# An antibody Fv against a colicin D immunity domain

The surface this antibody covers combines an acidic helical face, a neighbouring loop carrying aspartates and a phenylalanine, and an arginine-bearing rim. It belongs to a colicin D immunity protein domain-containing protein from Sphingobacterium, and the sequence may represent just one domain. All structures and binding effects here are computed predictions, not laboratory measurements.

Target: MTKGSTNTENTNFQKYLDLIRGFLSKEITSSVFETRFLQLRREDSQWMKSFSDHKGYRILDTLFLDVDEYVPDELYDLRDQFNINESELRKRLSAHLILLEQILL

Starting Fv: VH: EVQLVESGGGLVQPGRSLRLSCAASGFTFSNYGMHWVRQVPGKGLEWVSGISGDGSTTGYVKSVKGRFTISRDNAKNSLYLQMNSLRAEDTALYYCVKTRLRKTPYDPLISWGQGTLVTVSS VL: DIQMTQSPSTLSASVGDRVTITCRASQSIGRDLAWYQQKPGKAPKFLIYKGSRLHRGTPSRFSGSGDGTEFSLTISSLQPDDFATYYCLEYDNWPFTFGQGTKVEIK

Antibody residues are marked HC (heavy chain) or LC (light chain), and unmarked residues belong to the target. Numbering is sequential along each chain. Each step mutates the best design so far, called the reference, and is compared with it.

## The aspartate loop and the acidic helix

Step 1 combines HC Y32W and LC R53V. The tyrosine hydrogen-bonds to D80 and lies against it, while the arginine rests on L65, hydrogen-bonds to its backbone and forms salt bridges with D66 and E69. The variant is predicted to bind worse and has no reliable pose. Losing a positive charge beside two acids may hurt, but either mutation could be responsible.

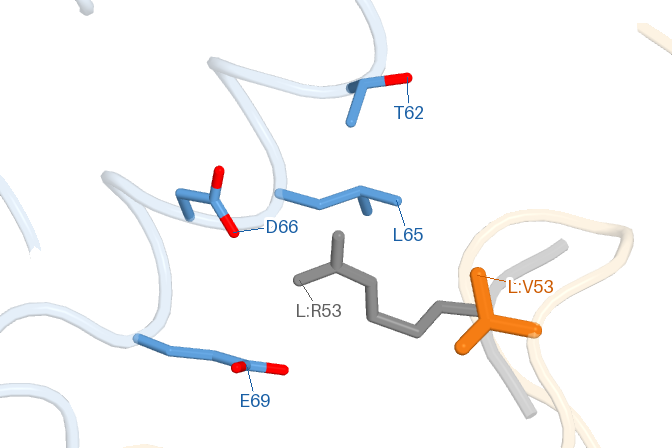
LC R53V near L65, D66 and E69, with the old side chain gray, the new one orange and target residues blue. Throughout, dashed lines are the polar contacts of just the one model drawn; the text counts only contacts that most of the models share.

Step 2 makes HC F27Y, HC Y32R and LC R56K. The original residues respectively graze R79, hydrogen-bond to D80 and lean on Q81. Predicted binding is about the same, so the reference stays. The pose is too uncertain to explain why.

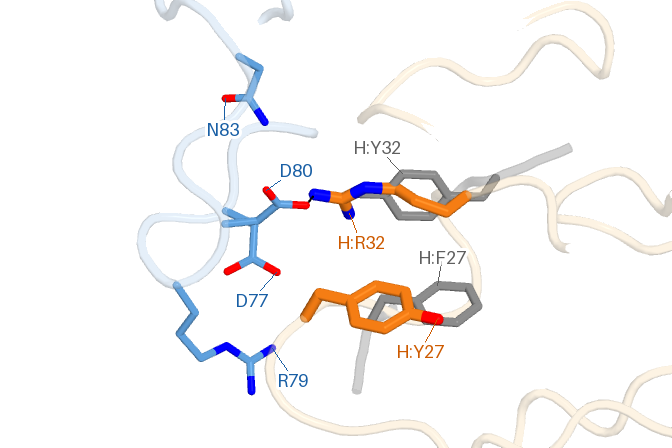
HC Y32R and HC F27Y with D77, R79 and D80.

## CDR-H3 and the light-chain arginines

In step 3, HC R100H replaces an arginine that pairs with D68 and lies against F82. This single mutation is predicted to bind worse and is dropped. No dependable pose emerges, but a shorter, mostly neutral histidine probably cannot serve both the acid and the ring.

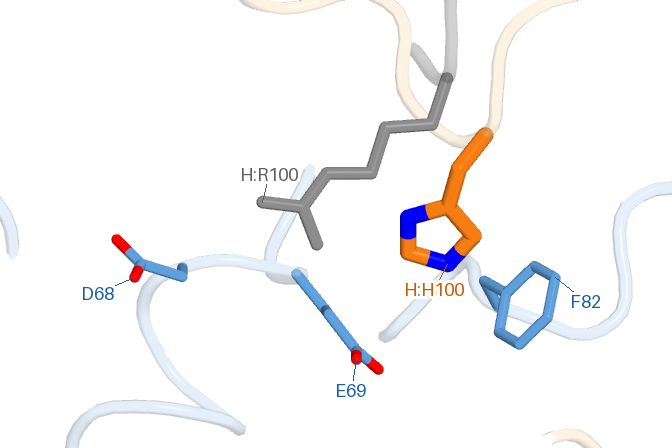
HC R100H beside D68, E69 and F82.

Step 4 introduces HC R102Y and LC R53F. The first arginine grips D68 by both side chain and backbone, and the second bridges D66 and E69. The pair is predicted to bind worse, with its placement unresolved. Removing two positive charges from an acidic face is a plausible cause.

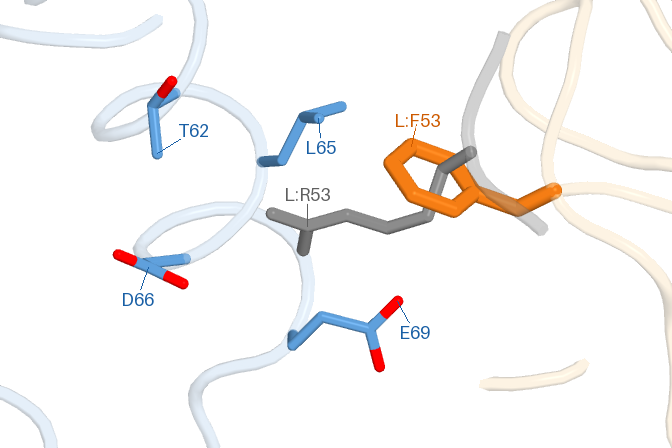
LC R53F near L65, D66 and E69.

Step 5 tries LC R53F with HC K103L, which removes a lysine paired with E34. Predicted binding is worse, and the pose is again uncertain. All three variants with a hydrophobic LC 53 have lost ground, though each carries a second mutation.

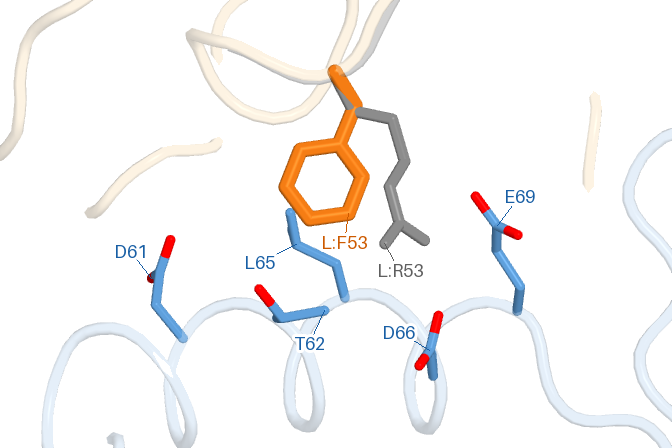
LC R53F overlaid on the reference pose, near L65, D66 and E69.

Step 6 pairs HC R102E with LC R31I, replacing salt-bridge partners of D68 and D61 respectively. This variant is predicted to bind worse and cannot be placed with confidence. Glutamate might repel D68, and isoleucine offers D61 no charge.

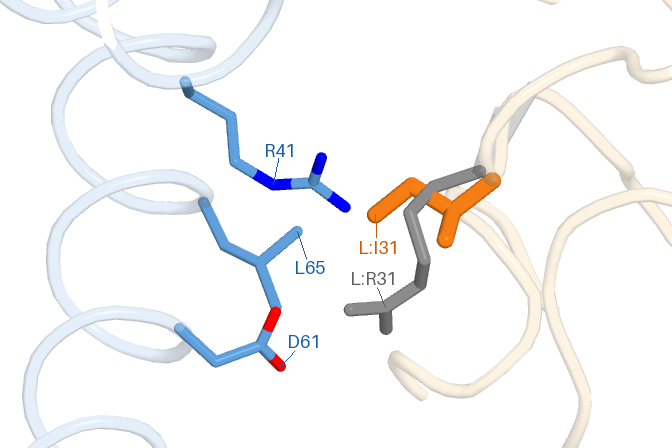
LC R31I overlaid on the reference pose, near R41, D61 and L65.

Step 7 makes HC N31D, at a residue that only brushes L75, and LC R31K, at the partner of D61. The prediction is for worse binding, without a trustworthy pose, so the starting design remains the reference. Lysine may be a poor substitute for arginine here, or the added aspartate may suit this acidic target badly.

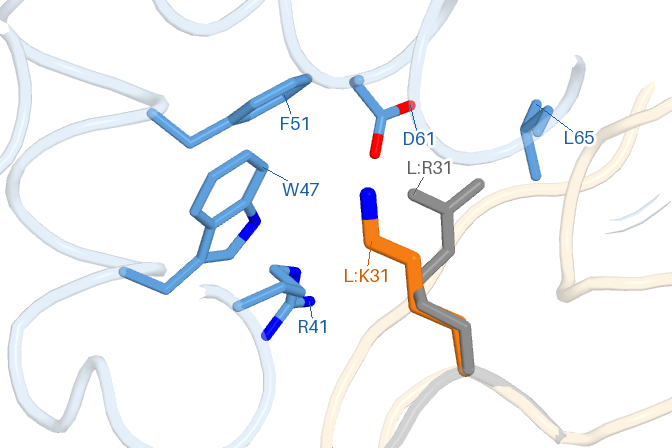
LC R31K overlaid on the reference pose, near R41, W47 and D61.

## CDR-L2 and the surrounding loops

Step 8 combines LC R53K and LC H55T. The arginine contacts L65, D66 and E69, while the histidine hydrogen-bonds to Q81 and touches F82. The variant is predicted to bind better and becomes the reference. Lysine keeps L65 and the E69 salt bridge, and threonine keeps F82. The D66 bridge, both hydrogen bonds and the packing of LC Y49 on E69 disappear, so the contacts do not explain the gain.

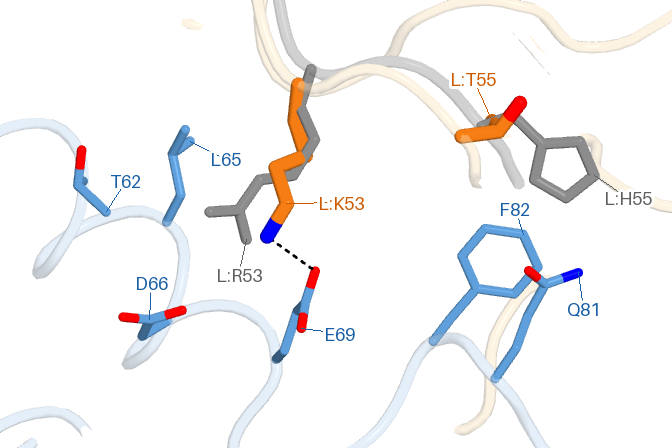
LC R53K and LC H55T with L65, E69, Q81 and F82.

In step 9, HC Y32N and HC R102T replace a hydrogen-bond partner of D80 and a salt-bridge partner of D68. Predicted binding hardly changes, and neither is kept. Asparagine finds no lasting contact and threonine just grazes L75, but HC T28 gains a hydrogen bond to D77 and HC L101 meets Y76. These may compensate, and evidently HC R102 is replaceable in some settings.

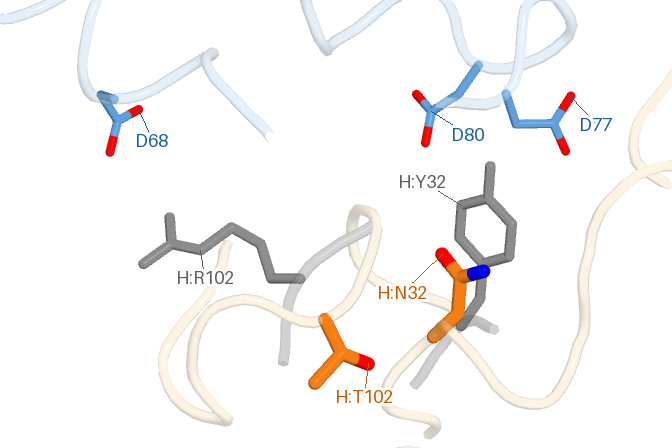
HC Y32N and HC R102T near D68, D77 and D80.

Step 10 tests LC R31H alone, changing an arginine that pairs with D61 while sitting close to the like-charged R41. It is predicted to bind far worse and is discarded. The pose is unreliable, but the D61 salt bridge seems to matter more than any relief from repulsion.

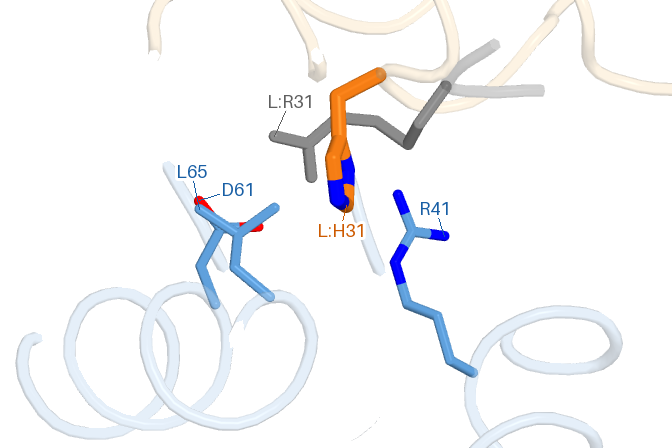
LC R31H near R41, D61 and L65.

Step 11 makes HC L101I and the reversion LC K53R. The leucine lies against L75 and N83, and the lysine contacts L65 and E69. Binding is predicted to be similar, leaving the reference in place. Isoleucine adds V71, while arginine regains D66 but approaches the positive R92, so gains and costs may cancel.

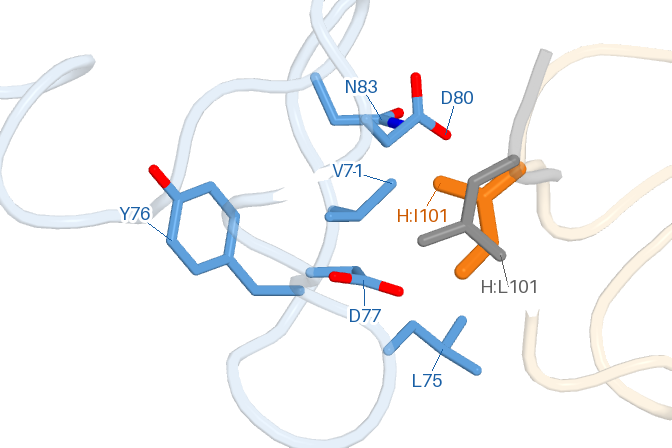
HC L101I among V71, L75 and N83.

## The basic rim and the F82 patch

Step 12 is LC G30Y, at a glycine with no persistent target contact. The mutant is predicted to bind better and takes over as the reference. The tyrosine lies against R41, R42 and F64, and LC D32 gains a salt bridge to R42. HC R102 trades its D68 salt bridge for one with E34 and a hydrogen bond to the D68 backbone. The ring probably helps by covering unused surface, since aromatics pack well against both arginine and phenylalanine.

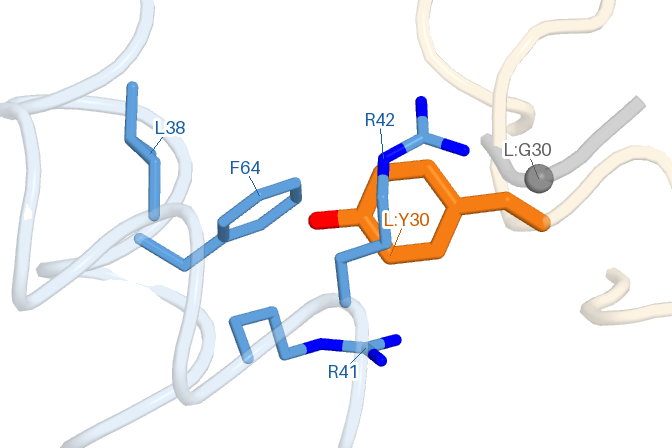
LC G30Y with R41, R42 and F64.

Step 13 changes two residues that touch F82, through HC I110T and LC T55R. Predicted binding stays level, and the pair is not adopted. Both replacements still meet F82, suggesting that this contact accepts varied side chains.

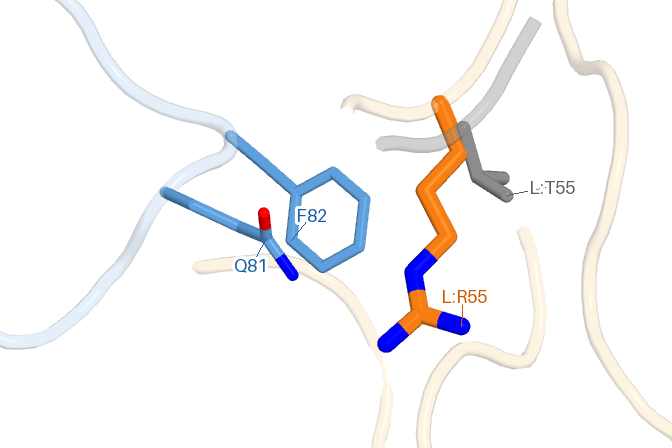
LC T55R beside Q81 and F82.

Step 14 applies LC T55R alone to the same F82 contact. No real change in binding is predicted, so threonine stays. Arginine touches the ring without finding an acidic partner. Together with step 13, this implies that HC I110T has little effect there too.

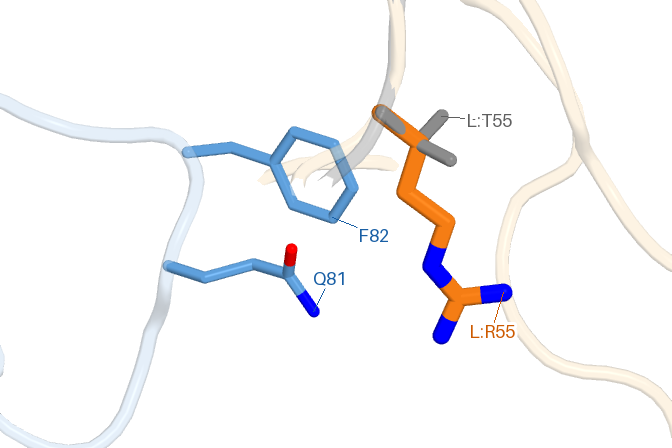
LC T55R with Q81 and F82.

## The D77 loop and the centre of the site

Step 15 brings together HC T28H, HC L101P and HC I110T. In the reference, the threonine has no stable contact, the leucine touches V71 and L75, and the isoleucine touches F82. The triple mutant is predicted to bind far better, and all three mutations are carried forward.

The histidine lies against D77 and hydrogen-bonds to R79, while its backbone bonds to D77. The proline meets N83 and the new threonine keeps F82. HC N31 and HC Y32 gain hydrogen bonds to the L75 backbone and D77 respectively, although HC R102 loses E34. CDR-H1 appears better seated, perhaps helped by proline stiffening the adjacent CDR-H3, but no single mutation can take the credit.

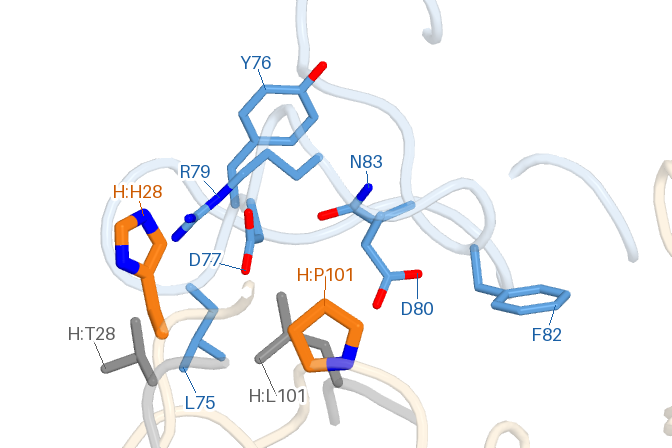
HC L101P and HC T28H with L75, D77, R79 and N83.

In step 16, LC K50Y replaces a lysine that lies across F64, L65 and D68 and forms a salt bridge with D68. Binding is predicted to be far worse, and lysine is retained. Tyrosine touches the same residues but loses the salt bridge, while HC H28 loses D77 and HC N31 its hydrogen bond to L75. Packing alone apparently cannot replace this charge.

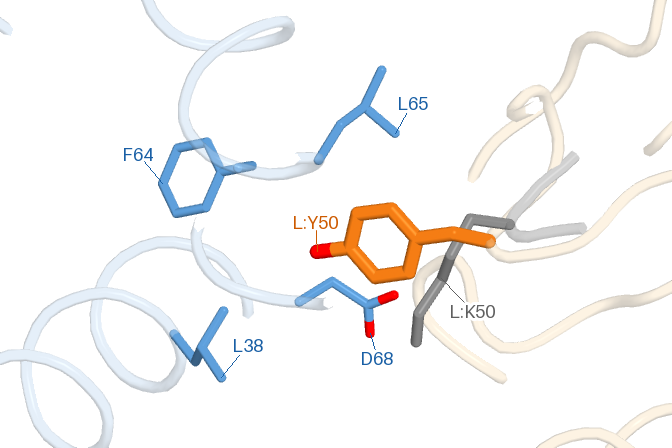
LC K50Y with F64, L65 and D68.

Step 17 combines HC Y32H, HC R100H and LC R31Y. The tyrosine hydrogen-bonds to D77 and D80, HC R100 contacts D68, E69 and F82, and LC R31 contacts D61 and F64. The combination is predicted to bind far worse and is set aside with no credible pose. This fits the earlier single mutations at both arginines and leaves the effect of HC Y32H unknown.

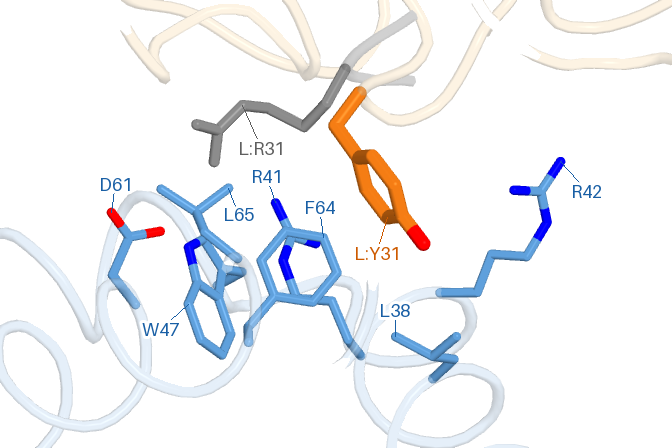
LC R31Y near R41, D61 and F64.

Step 18 makes HC F27Y, HC Y32R and LC T55S. The old residues respectively skim D77 and R79, hydrogen-bond to D77 and D80, and touch F82. The variant is predicted to bind about as well, and the reference stands. Arginine forms salt bridges to both aspartates, apparently an even trade for the hydrogen bonds, while the other two positions keep their contacts.

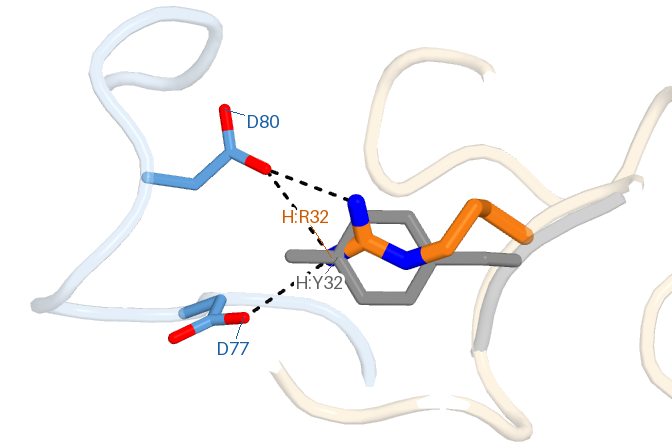
HC Y32R with D77 and D80.

## What this surface asks of a binder

The best design comes from step 15 and carries HC T28H, HC L101P, HC I110T, LC G30Y, LC R53K and LC H55T. It has a confidently modelled interface and is predicted to bind far better than the starting Fv.

Final Fv: VH: EVQLVESGGGLVQPGRSLRLSCAASGFHFSNYGMHWVRQVPGKGLEWVSGISGDGSTTGYVKSVKGRFTISRDNAKNSLYLQMNSLRAEDTALYYCVKTRPRKTPYDPLTSWGQGTLVTVSS VL: DIQMTQSPSTLSASVGDRVTITCRASQSIYRDLAWYQQKPGKAPKFLIYKGSKLTRGTPSRFSGSGDGTEFSLTISSLQPDDFATYYCLEYDNWPFTFGQGTKVEIK

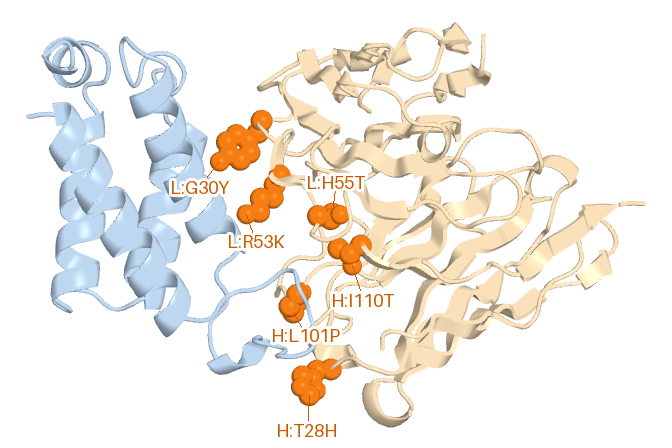
The final complex, with the target pale blue, the binder pale orange and side chains that differ from the start as orange spheres.

The predictions favor positive charges facing the acidic helix: LC R31 at D61, LC K50 at D68, and HC R100 at D68 and E69. Each has a single mutation supporting its importance. LC 53 appears to suit lysine or arginine, on less direct evidence.

Around this core, they favor tyrosine at LC 30 against R41, R42 and F64, and hydrogen-bonding side chains at HC 28 and HC 32 along the D77 to D80 loop, with histidine at HC 28 supported alongside proline at HC 101. LC 55 and HC 110 tolerate several side chains against F82.

The predictions argue against exchanging the core charges for histidine or tyrosine, even where packing survives, and more tentatively against hydrophobic residues at LC 53 or added acids facing this already acidic surface.